The target was a RelA/SpoT domain-containing protein.

Target sequence: MANNFGELVGLYEVQHHLFEQFKNAVVDCFRLEPTLNQTGKPTIHSIKARLKDPGHLFDKLERKALEADYVPITPEDFFSRITDLAGVRILHLYQDQFPEIHQFIEKKVKSQDWYLAEKPTAYSWDPEARGFFESLGLDVKLKESYYTSIHYLIKPKVSSDVCCEIQVRTLFEEIWGEIDHTINYPTPTKSKSCREQLRVLSKLVSTGTRLADSIFRTNEEILK

Starting minibinder: RRSNFSPEDLPRRRRDFDLYLSIFAFNLPPDMDGDDARDLLSLIERIAYRYFFFDDDDDDDWR

Folding the sequences together gives this model.
Amino acid sequence: MANNFGELVGLYEVQHHLFEQFKNAVVDCFRLEPTLNQTGKPTIHSIKARLKDPGHLFDKLERKALEADYVPITPEDFFSRITDLAGVRILHLYQDQFPEIHQFIEKKVKSQDWYLAEKPTAYSWDPEARGFFESLGLDVKLKESYYTSIHYLIKPKVSSDVCCEIQVRTLFEEIWGEIDHTINYPTPTKSKSCREQLRVLSKLVSTGTRLADSIFRTNEEILK
Amino acid sequence: RRSNFSPEDLPRRRRDFDLYLSIFAFNLPPDMDGDDARDLLSLIERIAYRYFFFDDDDDDDWR
Repeated sequence: MANNFGELVGLYEVQHHLFEQFKNAVVDCFRLEPTLNQTGKPTIHSIKARLKDPGHLFDKLERKALEADYVPITPEDFFSRITDLAGVRILHLYQDQFPEIHQFIEKKVKSQDWYLAEKPTAYSWDPEARGFFESLGLDVKLKESYYTSIHYLIKPKVSSDVCCEIQVRTLFEEIWGEIDHTINYPTPTKSKSCREQLRVLSKLVSTGTRLADSIFRTNEEILK
Repeated sequence: RRSNFSPEDLPRRRRDFDLYLSIFAFNLPPDMDGDDARDLLSLIERIAYRYFFFDDDDDDDWR
């Protein structure tokens, strides 16, 4: 069966430098923001960023073609349907730091430095975390893997093919994801006991994130 | 390549690392097998250490 994956990967490769330019600009916005990087009390722990490898893009296109209800991707809708070509991940230590990061992103959108390609989404399973994110105006969606992350999809111009995905996570969620990857890559574990323990740990990571808020706030108050 | 970490932050990063490990250990299921719990905490420590003391890993398969 003929496919256009090579052509689509070629479209990305031609514009690769524009994706890199925007990714770097987004990283610089977070890295250089004084309110998020206060000496001795930074809101951002660290920033990870990447451009999707063309080979991994090809693999993704193959996987999407196997999905039920697949509609072929065309050159005309490629950049609107594949939105993770540039990625920036903002890591912070505890949940109470998230509103400042969210407000910064909202400020960049309100000032028209960035444009939202879609409504921001919080992926969470925990009902208590749902209330927190909903109070900030985010859509909340449950993922089957009990994945927890807040996603923003931004563009430098309204009519741009270039898009960057910002993911915001605590280190609890990031470390859980690394554990999941270690156990399930390159092939998912076949142990039902291990998978169930990972699901339980995901629920406890959310509870631990709230405990972390209390501990970090108390620790900072004592050290004043 | 620039590091996100300066030497002046090391005492705070060590404190935060120790707190993070304590939170993970406290939250493990109490009925988890003892050997499994030790293996998981060892994995958590190894992974967390990278995030608190090294920052040069990139992952291009984002989830």

Every structure and every shift in binding described here came from computation, and none was measured.

The first candidate carried R63->E, at the binder's C-terminus, and ranked about level with the starting design. The arginine had used its backbone to hydrogen-bond to the target's R169, whereas the glutamate only grazed the target's R50, K52 and D84. Reversing the charge made so little difference that this side chain probably contributed little. The starting design remained the incumbent.

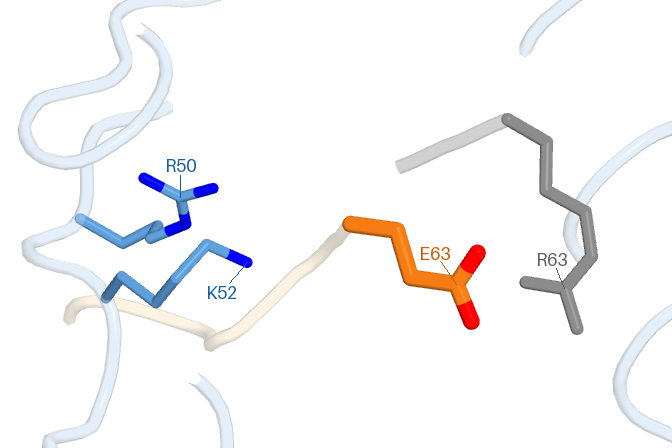
R63->E near the target's R50 and K52, with the old binder overlaid on the new pose, the old side chain gray, the new one orange and target residues blue. Dashes in these pictures mark polar contacts in a single prediction; the text follows the consensus of the predictions, so the two can differ.

With R12->L, in the binder's first helix, predicted affinity decreased sharply. The arginine had rested against the target's P42, and the leucine version could not be placed reliably on the target. That modest contact hardly explained so large a loss, though the arginine's charge or reach may have mattered.

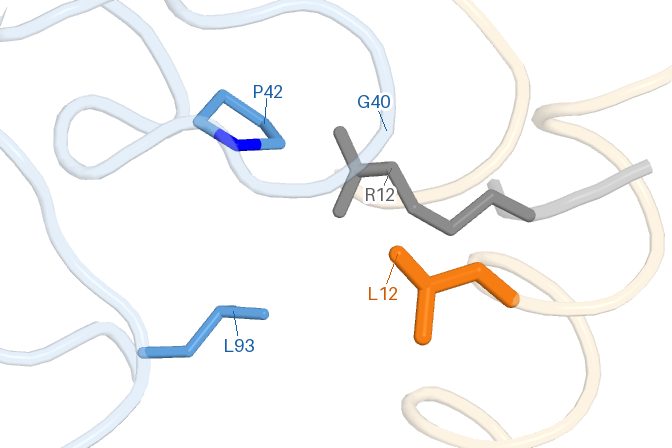
R12->L beside the target's G40, P42 and L93.

R63->L returned to the end of the tail and left predicted affinity essentially unchanged. The backbone hydrogen bond to the target's R169 gave way to leucine packing against the target's D84. Positive, negative and nonpolar side chains had now fared alike here, suggesting a tolerant position, and the incumbent kept its arginine.

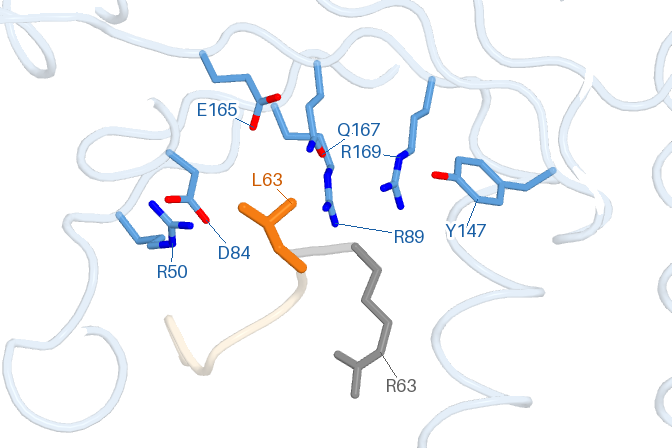
R63->L among target residues including R50, D84, R89 and R169.

One residue earlier in the tail, W62->Y scored below the incumbent. The tryptophan had lain across the target's strands, touching K48, A49, R50, G87, V88, R89 and Q167. Tyrosine kept much of that footprint and formed hydrogen bonds to the target's V88 backbone and R89, but no longer packed against K48 or A49. Elsewhere, the binder's P29 and M32 met the target's Q197. The broader tryptophan ring was apparently worth more than these additions.

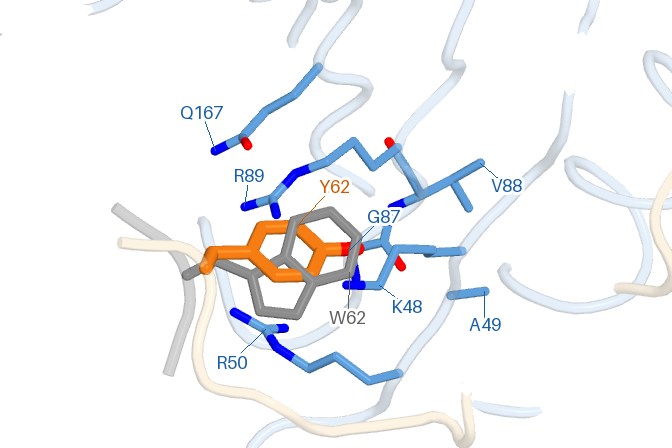
W62->Y against the target's K48, A49, R50, G87, V88, R89 and Q167.

The candidate with F52->V, in the second helix, was expected to be a much weaker binder. Phenylalanine had nestled against the target's H45, L93 and L171, and with valine no dependable bound arrangement emerged. Valine is also hydrophobic, but it was probably too short to span that patch, and its branched side chain is less comfortable in a helix.

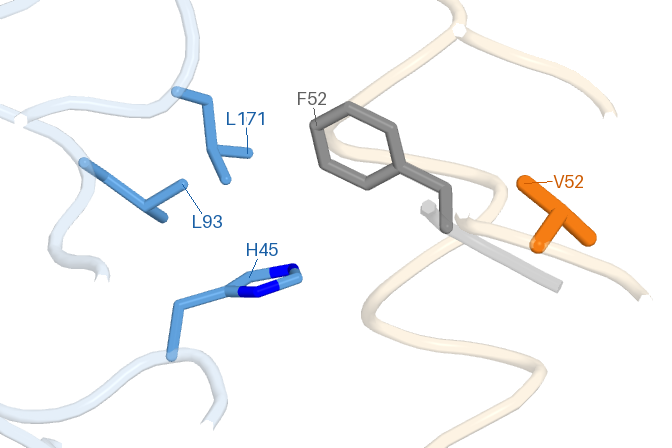
F52->V with the target's H45, L93 and L171.

P29->F, in the loop between the binder's helices, ranked far lower than the incumbent. Proline had only skimmed the target's V200, L201 and L204. Although those neighbors are nonpolar, adding an aromatic ring left the binding mode uncertain. The loop may have needed proline's rigidity, or there may have been no room for phenylalanine.

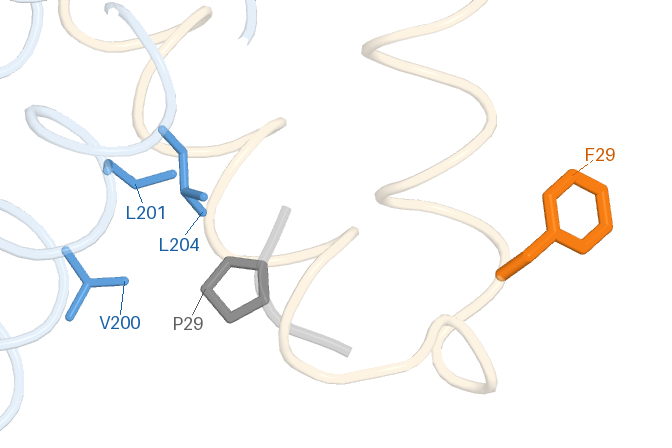
P29->F near the target's V200, L201 and L204, with the variant overlaid on the earlier design's pose.

Back in the first helix, I23->S gave a candidate predicted to bind far more weakly. Isoleucine had covered the target's F172, G208, A212 and I215, where the small glycine and alanine leave space for a bulky partner. The serine version had no convincing placement, plausibly because a short, polar side chain could neither fill that space nor find good hydrogen bonds there.

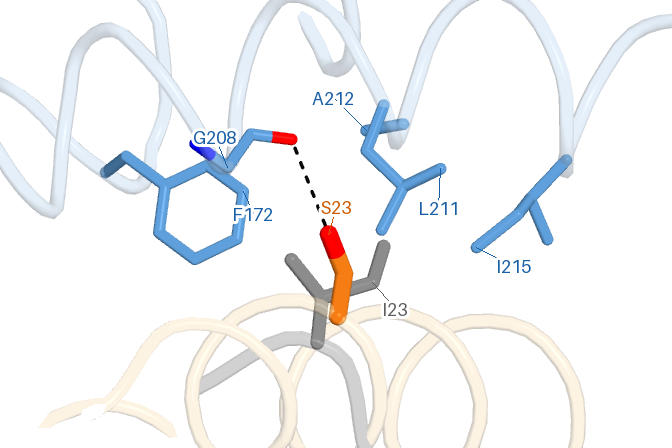
I23->S facing the target's F172, G208, L211, A212 and I215.

Next came D61->T in the tail, and predicted affinity increased. The aspartate had made no lasting contact, but threonine packed against the target's E178 and H181. Removing a negative charge likely made it easier to approach that glutamate. Other contacts shifted too: the binder's I23 and N27 reached the target's L211 and T207, respectively, and its R63 backbone hydrogen-bonded to the target's R50, while its Y20 lost touch with the target's I175. This candidate became the incumbent.

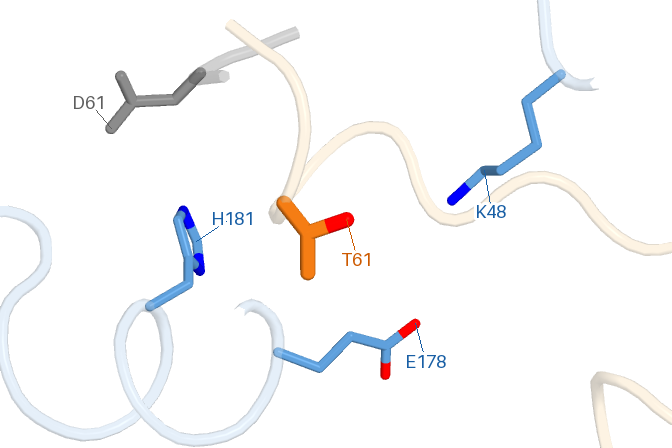
D61->T near the target's K48, E178 and H181, with the old binder overlaid on the new pose.

On that background, Y51->L in the second helix scored above the incumbent. Tyrosine had been well connected, with a backbone hydrogen bond to the target's H45, further hydrogen bonds to its K48, E174 and E178, and packing against its L91, L171, E174 and E178. Leucine kept only the packing against E174.

The first helix, however, gained contacts. The binder's R13 lay against the target's H45 and hydrogen-bonded to its backbone, and the binder's R15 formed a salt bridge with the target's E220. Meanwhile, the binder's N27 and T61 let go of the target's T207 and E178. The local contacts did not explain the gain, but the smaller side chain may have let the whole binder settle better. Y51->L was carried forward alongside D61->T.

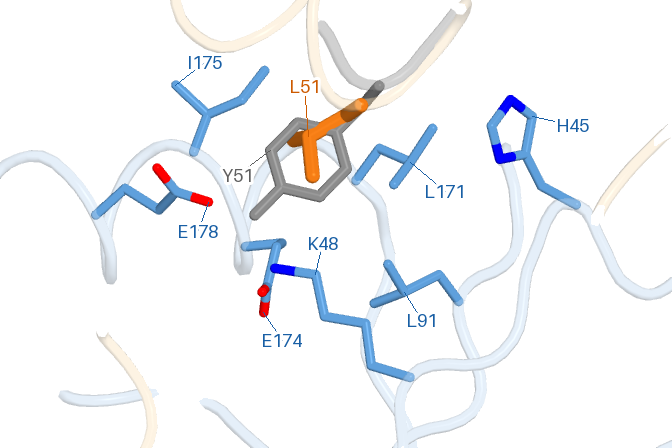
Y51->L among the target's H45, K48, L91, L171, E174, I175 and E178.

At the neighboring binder position, R50->N ranked lower than the new incumbent. The arginine had formed a salt bridge with the target's E178, and the shorter, neutral asparagine found no consistent partner. The binder's T61 regained its contact with E178, while its N4 lost one with the target's S46. The missing charge pair was the likeliest cause of the decline.

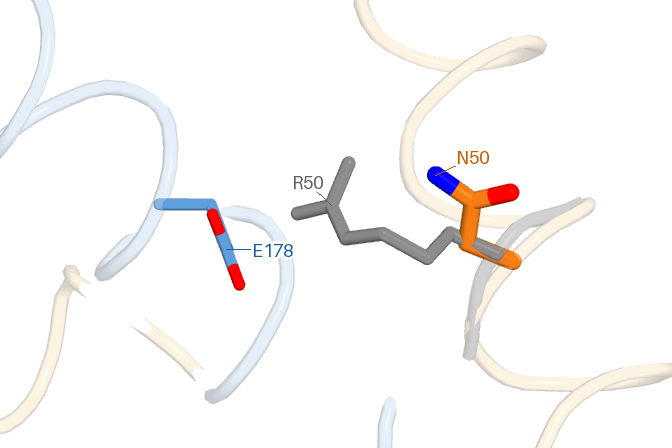
The binder's R50->N opposite the target's E178.

D56->N removed a negative charge from the tail and scored on a par with the incumbent. Aspartate had leaned on the target's K48, a contact that asparagine did not hold. The binder's D60 gained a backbone hydrogen bond to the target's H181, and its R15 lost the salt bridge to the target's E220. These changes may have offset one another, and the mutation was not kept.

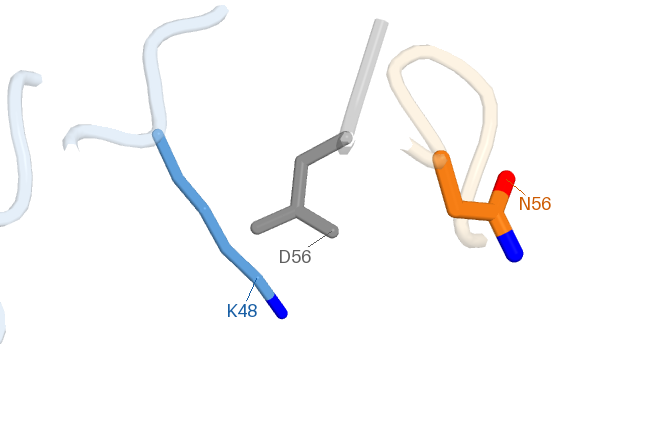
The binder's D56->N next to the target's K48.

The candidate bearing L43->R, in the second helix, was predicted to bind more tightly. Leucine had packed against the target's I179, and arginine preserved that contact while adding a hydrogen bond to the target's Q197. Its long aliphatic stem and polar tip seemed well suited to this boundary between nonpolar and polar surface.

Nearby, the binder's M32 met the target's V200, and its D36 and D39 hydrogen-bonded to the target's S193 and Q197, respectively. The binder also lost the R15 salt bridge to the target's E220 and the D56 contact with the target's K48. L43->R joined the two earlier mutations in the incumbent.

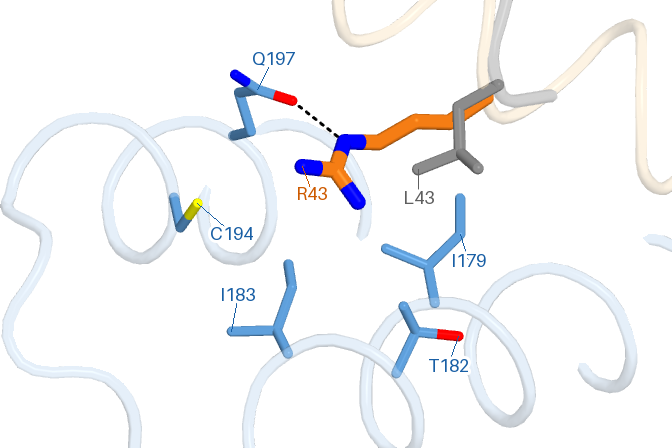
L43->R with the target's I179, T182, I183, C194 and Q197.

One helical turn along, I47->Y decreased predicted affinity. Isoleucine had fitted against the target's I175, E178 and I179. Tyrosine retained the latter two and hydrogen-bonded to the target's T182, while the binder's L51 picked up I175. However, the binder's R50 lost its salt bridge to E178, and its R63 stopped packing against the target's H56 and Y185. The larger ring probably disturbed more than its hydrogen bond repaid.

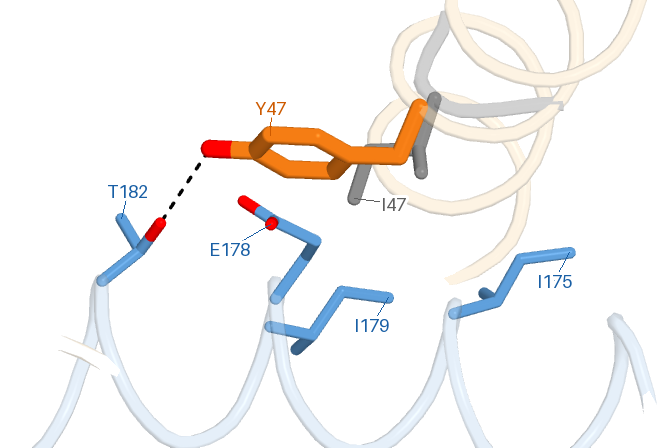
I47->Y against the target's I175, E178, I179 and T182.

With R15->E in the first helix, the design was expected to be a weaker binder. Arginine had only brushed the target's N219 and L223, and glutamate held no stable contact. Packing also disappeared between the binder's R12, D39 and R63 and the target's P42, Q197 and H56, respectively. Direct contacts explained little, but R15 had paired with the target's E220 in an earlier incumbent, so charge repulsion was a plausible cause.

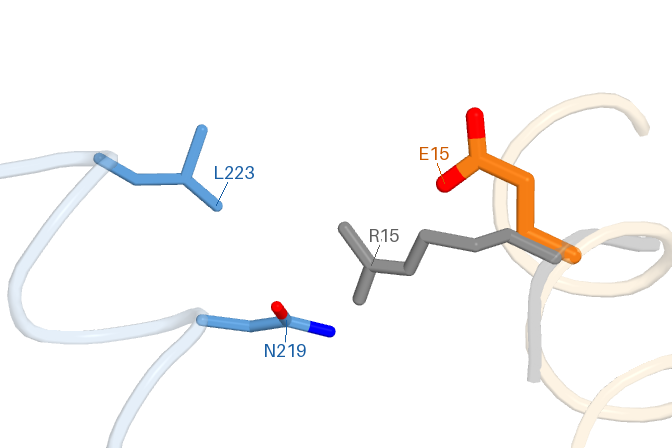
R15->E near the target's N219 and L223.

R13->L, on the same helix, scored far below the incumbent. The arginine had packed against the target's H45 and hydrogen-bonded to its backbone, contacts that had appeared with Y51->L. The leucine version yielded no trustworthy model of the complex. Its side chain cannot donate a hydrogen bond, so the mutation may have removed an important polar anchor.

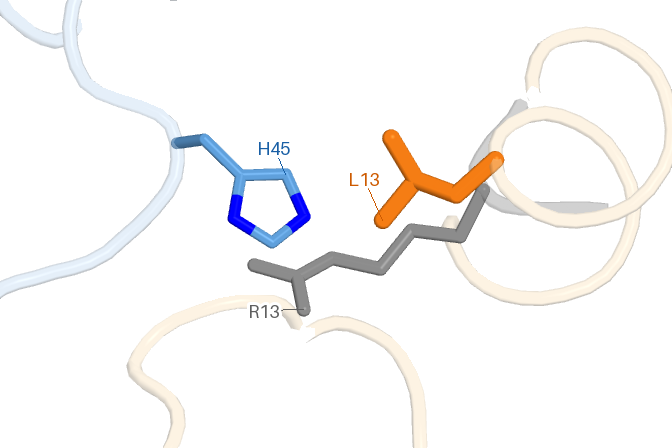
R13->L beside the target's H45, with the variant overlaid on the earlier design's pose.

Further along that helix, Y20->S brought a steep decrease in predicted affinity. Tyrosine had sat among the target's L93, L171, F172, I175 and F216 while hydrogen-bonding to the backbones of L93, L171 and F172. With serine, the binder's position on the target became uncertain. Serine also has a hydroxyl, but it presumably could neither reach those backbone groups nor replace the ring's packing.

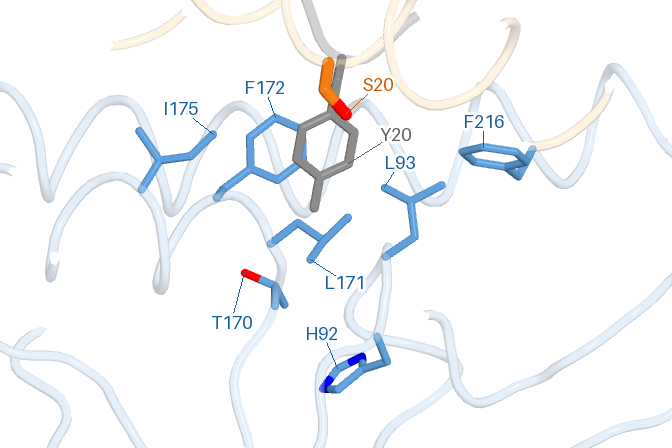
Y20->S among the target's H92, L93, T170, L171, F172, I175 and F216.

The best design overall carried L43->R + Y51->L + D61->T. It ranked far higher than the starting design, and its interface was predicted with confidence.

Final sequence: RRSNFSPEDLPRRRRDFDLYLSIFAFNLPPDMDGDDARDLLSRIERIAYRLFFFDDDDDDTWR

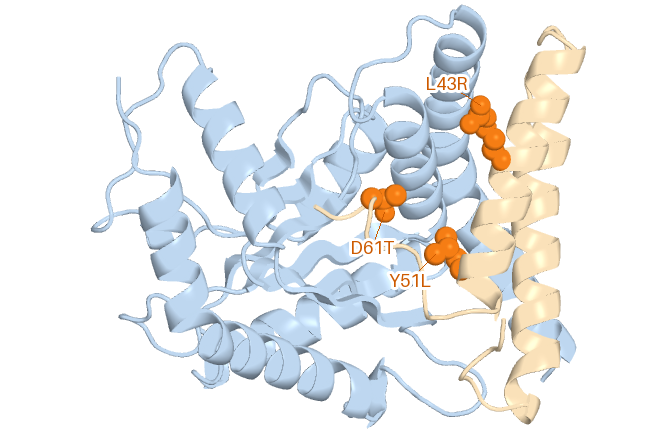
The whole final complex, with the target pale blue, the binder pale orange and the side chains that differ from the start shown as orange spheres.

Against this target, the predictions favored large side chains covering the hydrophobic surface around its L93, L171, F172, I175, I215 and F216. On the binder, that meant tyrosine at 20 for both packing and hydrogen bonds to the target's backbone, a bulky aliphatic residue at 23 and an aromatic ring at 52. Shrinking any of them was very costly. In the tail, tryptophan at 62 suited the target's strands better than tyrosine did.

Around that core, the predictions favored arginine at several binder positions: 12 near the target's P42, 13 at its H45, 15 near its E220, 43 between its I179 and Q197, and 50 opposite its E178. They also preferred neutral threonine to aspartate at binder position 61 and leucine to tyrosine at 51, while position 63 tolerated both replacements tried.

The changes to avoid were leucine in place of the binder's R12 or R13, a negative charge at 15, loss of the positive charge at 50, and aromatic rings in place of P29 or I47. Extra hydrogen bonds alone were a poor guide: tyrosine made them at 47, 51 and 62, yet each time the alternative was predicted to bind more tightly.